Nanobody variants against a halobacterial tyrosine phosphatase domain protein

The target is a tyrosine specific protein phosphatases domain-containing protein from Halobacteria.

Target sequence: MKSEHQIINNLRIKQRHEMSKYRFGPAAPDENIVFGACRPGYPSDSPTSKMIDEWIEFMRERHIERVCCLLDEKIEHYDKLLNRYEQEFGAESICHAPITDHETISKPTLLETVLPFLREARTNSERAVVHCSAGIGRTGHVLALWLTHERGYNVKNAIEEVERKTCGKRNPCEVTDIEQLEWLSH

Starting nanobody, numbered sequentially along the chain: EVQLVESGGGLVKPGGSLRLSCAASGFTLEDYAMAWFRQAPGKEREFVSKIFTDGFTLYADSVKGRFTISRDNAKNSLYLQMNSLRAEDTAVYYCARKVKEPSRVRYIWGQGTLVTVSS

In silico complex, binder last:
Amino acid sequence: MKSEHQIINNLRIKQRHEMSKYRFGPAAPDENIVFGACRPGYPSDSPTSKMIDEWIEFMRERHIERVCCLLDEKIEHYDKLLNRYEQEFGAESICHAPITDHETISKPTLLETVLPFLREARTNSERAVVHCSAGIGRTGHVLALWLTHERGYNVKNAIEEVERKTCGKRNPCEVTDIEQLEWLSH
Amino acid sequence: EVQLVESGGGLVKPGGSLRLSCAASGFTLEDYAMAWFRQAPGKEREFVSKIFTDGFTLYADSVKGRFTISRDNAKNSLYLQMNSLRAEDTAVYYCARKVKEPSRVRYIWGQGTLVTVSS
Repeated sequence: MKSEHQIINNLRIKQRHEMSKYRFGPAAPDENIVFGACRPGYPSDSPTSKMIDEWIEFMRERHIERVCCLLDEKIEHYDKLLNRYEQEFGAESICHAPITDHETISKPTLLETVLPFLREARTNSERAVVHCSAGIGRTGHVLALWLTHERGYNVKNAIEEVERKTCGKRNPCEVTDIEQLEWLSH
Repeated sequence: EVQLVESGGGLVKPGGSLRLSCAASGFTLEDYAMAWFRQAPGKEREFVSKIFTDGFTLYADSVKGRFTISRDNAKNSLYLQMNSLRAEDTAVYYCARKVKEPSRVRYIWGQGTLVTVSS
């Protein structure tokens, strides 16, 4: 029979392995509310229901209770995905704030839709996952903006924390630059 | 019928301790995420702590390190151990059960128990 220490270590190893799945990770190493990920079924353009089920199960095992979807409405099966999120997490736990692929979030979308949703998640200690398609650029810069607006990071440090390999290898500057992030942080 | 009954509130001096209890009936407590919230006079209800079905816990920053959430599944009860109490901890404390189904209501609430921290 395994000791309590072995059981705890095995859980840590499993969690570490599964955190690399879907490019899943916190916005910064010490962030415990806001996470990033790729979408279900990435990079397939036509994710199956099984792929969606597996993604949702993975998120629930990580205690994710809210989803902020940044997907462009042009992605195939977009409506199917949002319907599945609403069924599993509840409509009030879903934020869909589309960002065109390779573009920067607009200031109104950030300040009026995304940040209020993530603040509510923090206020209720409900973990939220932010995702785009790959979980790199659109997700990355939104996570950086969470850190600058809500966690006291300056822009440079927010970019560095989001890019750490332990946070899923994101790249905020894939879709934006430091000057745009400075403007969006104010 | 689902019911949550809090107890253990009272008057305590700053730096003191209190243990709140929540007796659950009408459901098996360990099958649900359970939480404590509080509401100070003139303020909105705020999150204090949550325990998930697998035992994972979360705390508001303002209480982290001072409060401990726990449960006793045999007694179908939730607890909040509050140490190093401060005047700003004065509030009505609510036990809450997370709703599993998609719903406008996210929690089922108890009636609350008053905690007053005063000299």

All structures and effects on binding described here are computed predictions, not measurements.

The first step, L58M in CDR2, scores far above the starting design. L58 rests against target S125, and methionine keeps that contact while also reaching target R127. Its longer, flexible side chain probably covers this loop surface better than branched leucine does. M58 is carried forward.

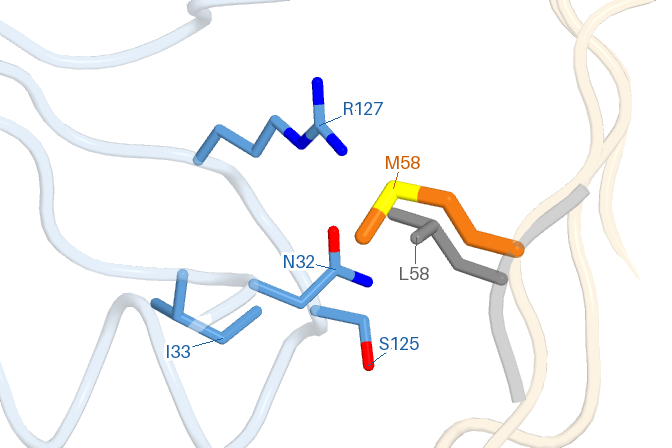
L58M with target N32, I33, S125 and R127, showing the old side chain in gray, the new one in orange and target residues in blue. Dashes in these pictures mark polar contacts in a single prediction; only those that persist from model to model count as bonds in the text.

S103N, in CDR3, comes out level with the best design so far. Serine grazes target E92, whereas asparagine grazes target G90. Neither small polar side chain appears to contribute much here, and S103 stays.

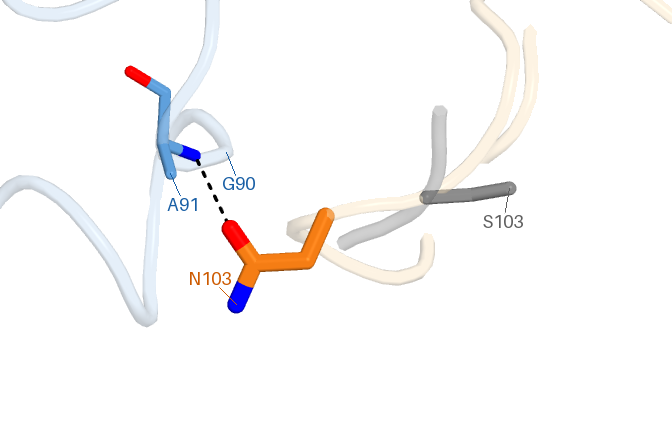
S103N with target G90 and A91.

D54Q+P102Q changes CDR2 and CDR3 together and falls far behind in the prediction. Beforehand, D54 lies against target H63 and hydrogen bonds to it, while P102 only brushes target E86, Q87 and G90. The variant has no reliable modelled placement on the target. Glutamine may be too long to preserve the H63 bond, but either mutation could be responsible, and both are dropped.

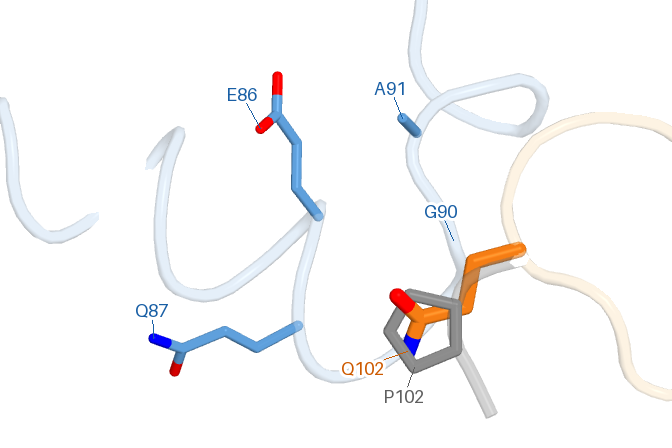
P102Q with target E86, Q87, G90 and A91.

With F56T in CDR2, the design scores far below the best so far. The F56 ring sits against target H63 and R127, whose flat side chains make good partners for an aromatic group. The variant cannot be placed with confidence, plausibly because threonine is too small to span the two. F56 is retained.

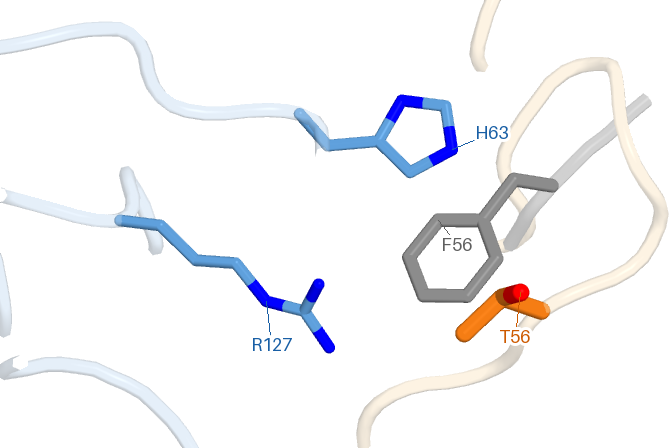
F56T with target H63 and R127.

P102T, in CDR3, leaves the prediction essentially unchanged. Proline's glancing contacts with target E86, Q87 and G90 give way to firmer packing of threonine against Q87. The loop apparently does not depend on proline's rigid ring, but the new contact brings no clear advantage, so the mutation is not kept.

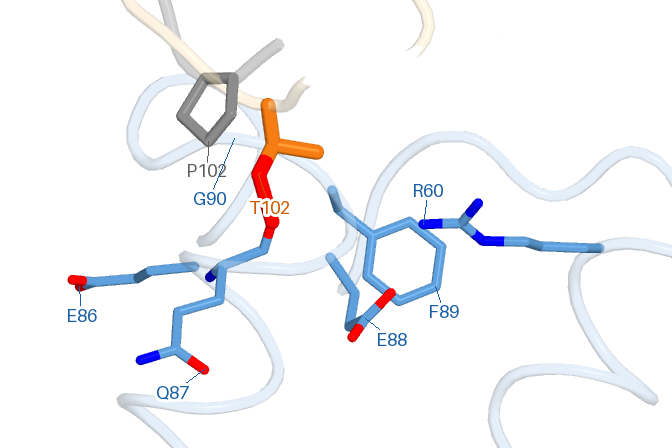
P102T with target R60, E86, Q87, E88, F89 and G90.

Next, K50Y in CDR2 comes out far behind. K50 forms a salt bridge with target E65, and the tyrosine variant has no dependable binding pose. A bulky neutral ring cannot supply the positive charge that suits this acidic spot, and it may also crowd the interface. Lysine stays.

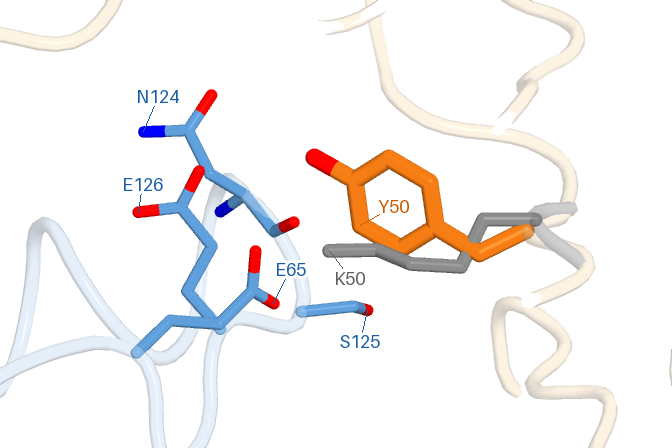
K50Y, laid onto the earlier design's pose, with target E65, N124, S125 and E126.

M58R, also in CDR2, scores far below the best design so far. Methionine lies along target S125 and R127, but with arginine the arrangement of the complex becomes uncertain. A positive charge next to target R127 may be repelled, despite the glutamates nearby. Taken with the leucine result, this suggests that the position needs both reach and an uncharged side chain, and M58 remains.

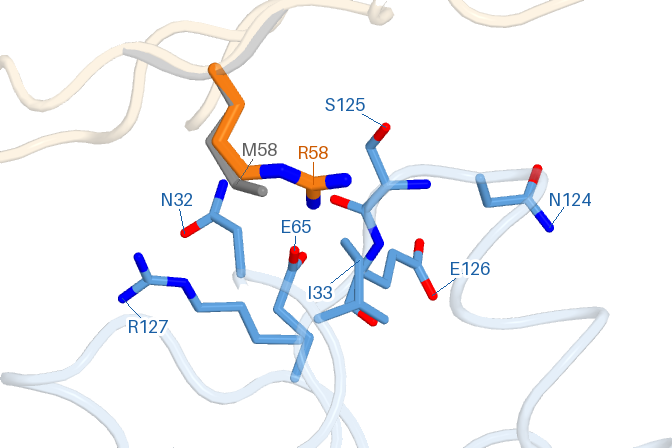
M58R, laid onto the earlier design's pose, with target N32, I33, E65, N124, S125, E126 and R127.

K100V, in CDR3, comes out far ahead in the prediction. Lysine has no lasting contact with the target, whereas valine settles against target F89. The surrounding loop also changes its contacts: binder P102 gains a backbone-to-backbone hydrogen bond with target A91, and the backbone of binder V105 bonds to target E92, although binder R106 loses its salt bridge to target E126. A compact hydrophobic residue seems to seat CDR3 against this stretch of the target, outweighing the lost charge pair. V100 is carried forward alongside M58.

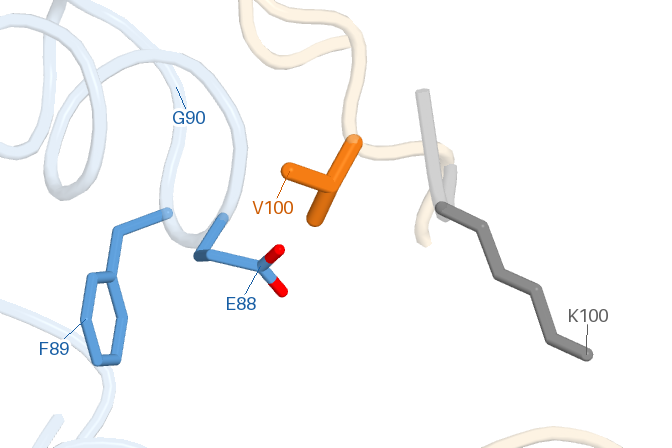
K100V with target E88, F89 and G90.

F56L+R104K, in CDR2 and CDR3, scores far below this new best design. Before the change, F56 contacts target H63 and R127, and R104 just reaches target E92. Afterwards there is no trustworthy pose to inspect. Loss of the aromatic ring would fit the F56T result, but this step cannot separate the two mutations, and neither is adopted.

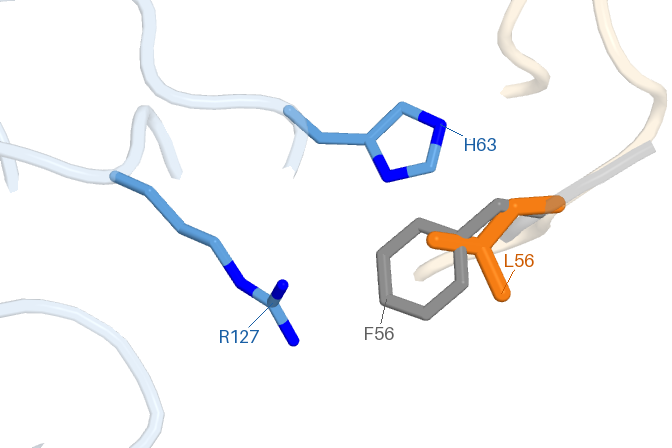
F56L with target H63 and R127.

E101Y in CDR3 puts the design far behind. E101 only skims target E86, G90 and A91, and tyrosine finds no consistent contact. The larger losses are nearby, where binder P102 stops packing against target Q87 and binder V105 loses its backbone hydrogen bond to target E92. E101, which is kept, may therefore help shape the loop even though it hardly meets the target itself.

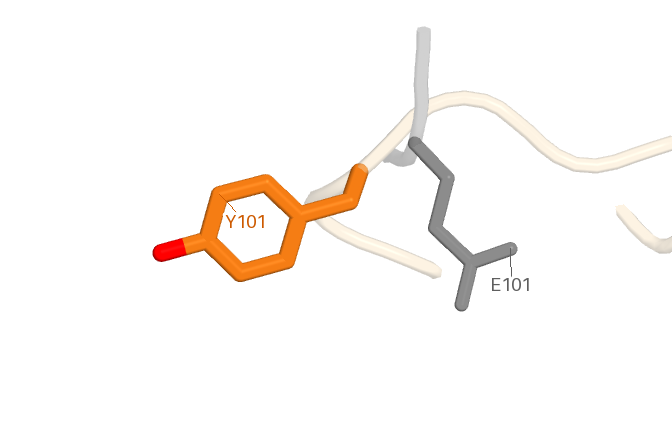
E101Y, with no target residue close enough to be drawn.

S103N, now made in the presence of V100, scores about the same as the best design so far. Serine and asparagine both make only faint contact with target A91. A hydrogen bond appears between the backbone of binder Y59 and target S125, with no evident benefit overall, so serine stays.

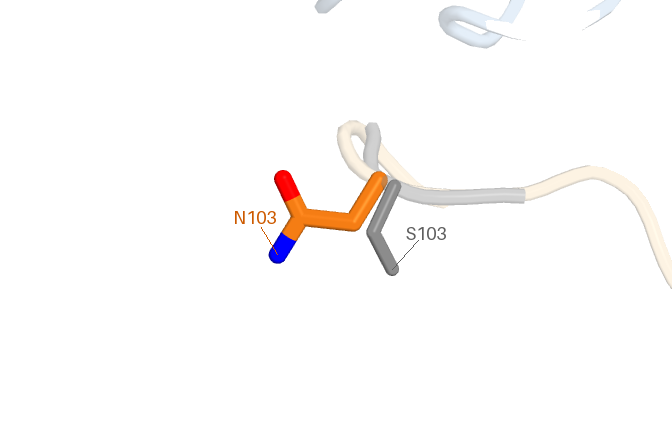
S103N, with no target residue near enough to be shown.

The CDR2 mutation F52I lands far behind in the prediction. F52 presses against target H63 and E65, while isoleucine scarcely reaches H63. Neighbouring binder residues suffer too, as D54 loses its packing against target H63 and F56 loses its packing against target R127. The broad ring probably both fills space and holds this part of CDR2 in position. F52 is kept.

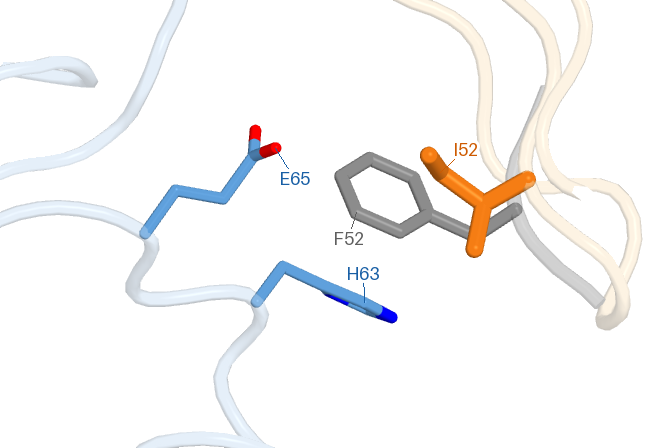
F52I with target H63 and E65.

A33L+P102G, in CDR1 and CDR3, scores above the best design so far. A33 has no regular contact with the target, and leucine just reaches target E65. Glycine gives up both of proline's interactions, the packing against target Q87 and the backbone hydrogen bond with target A91. In exchange, binder V100 extends its packing to target E88 and G90, and binder S103 comes against target E86. Glycine's flexibility may let the loop settle more closely, though neither mutation is tested alone and the gain belongs to the pair. Both are carried forward.

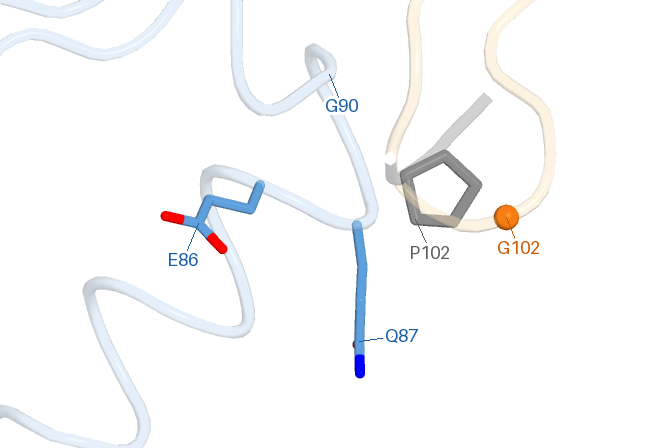
P102G with target E86, Q87 and G90.

D54G+R104K, in CDR2 and CDR3, comes out far behind. Glycine has no side chain to replace the hydrogen bond and packing between D54 and target H63. R104 by now lies against target E92 and forms a salt bridge with it, whereas lysine, despite having the same charge, only grazes target G90 and E92. Binder V100 also loses its packing against target E88 and G90. Both loops lose contacts, so either mutation may contribute, and neither is kept.

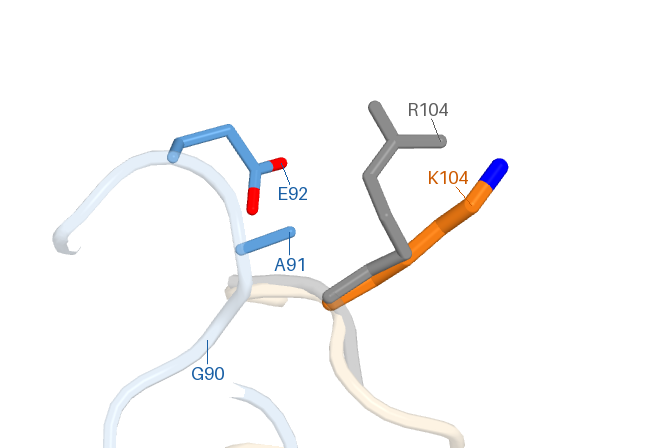
R104K with target G90, A91 and E92.

L33I+F56L, in CDR1 and CDR2, scores far below the best design so far and is set aside. Isoleucine brushes target E65 just as leucine does. At position 56, leucine holds on to target H63 but no longer packs against target R127. That loss is the likelier cause, given the other F56 variants, although an effect of L33I cannot be excluded.

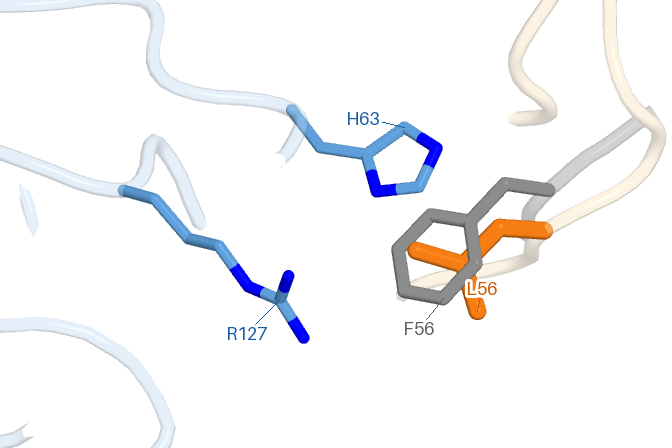
F56L with target H63 and R127.

The best design overall carries A33L+L58M+K100V+P102G. It comes out far ahead of the starting nanobody in the prediction, and its interface is modelled with confidence.

Final sequence: EVQLVESGGGLVKPGGSLRLSCAASGFTLEDYLMAWFRQAPGKEREFVSKIFTDGFTMYADSVKGRFTISRDNAKNSLYLQMNSLRAEDTAVYYCARKVVEGSRVRYIWGQGTLVTVSS

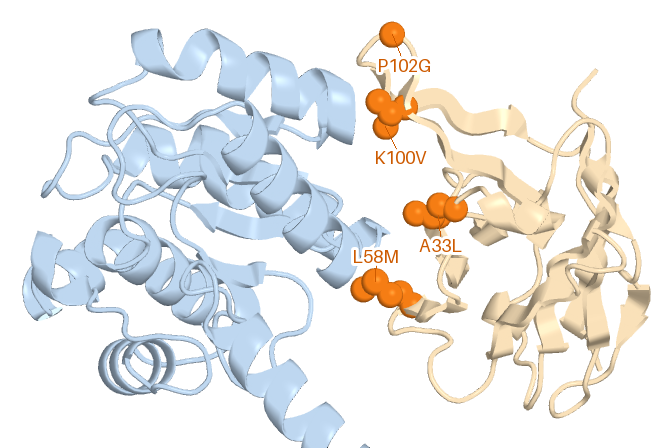
The whole final complex, with the target in pale blue, the binder in pale orange and side chains that differ from the start as orange spheres.

Against this target, the predictions favor a CDR2 that covers the loop residues around target H63 and R127. That means aromatic rings at binder positions 52 and 56, a long uncharged side chain such as methionine at 58, and probably aspartate at 54 to hydrogen bond with H63. The acidic target residues E65 and E126 are met by positive charge, with binder K50 pairing with E65 and the untested K98 pairing with both. Binder F47, an untested framework residue, adds packing against target N124 and S125.

In CDR3, the predictions favor a loop that lies closely along target E86 to E92. It has a compact hydrophobic residue at 100, glutamate retained at 101, and probably arginine at 104 to pair with target E92. Glycine at 102 is favored together with leucine at 33, while 103 accepts either serine or asparagine. The changes to avoid in the binder are smaller non-aromatic residues at 52 or 56, arginine at 58, and tyrosine in place of the charged residues at 50 or 101.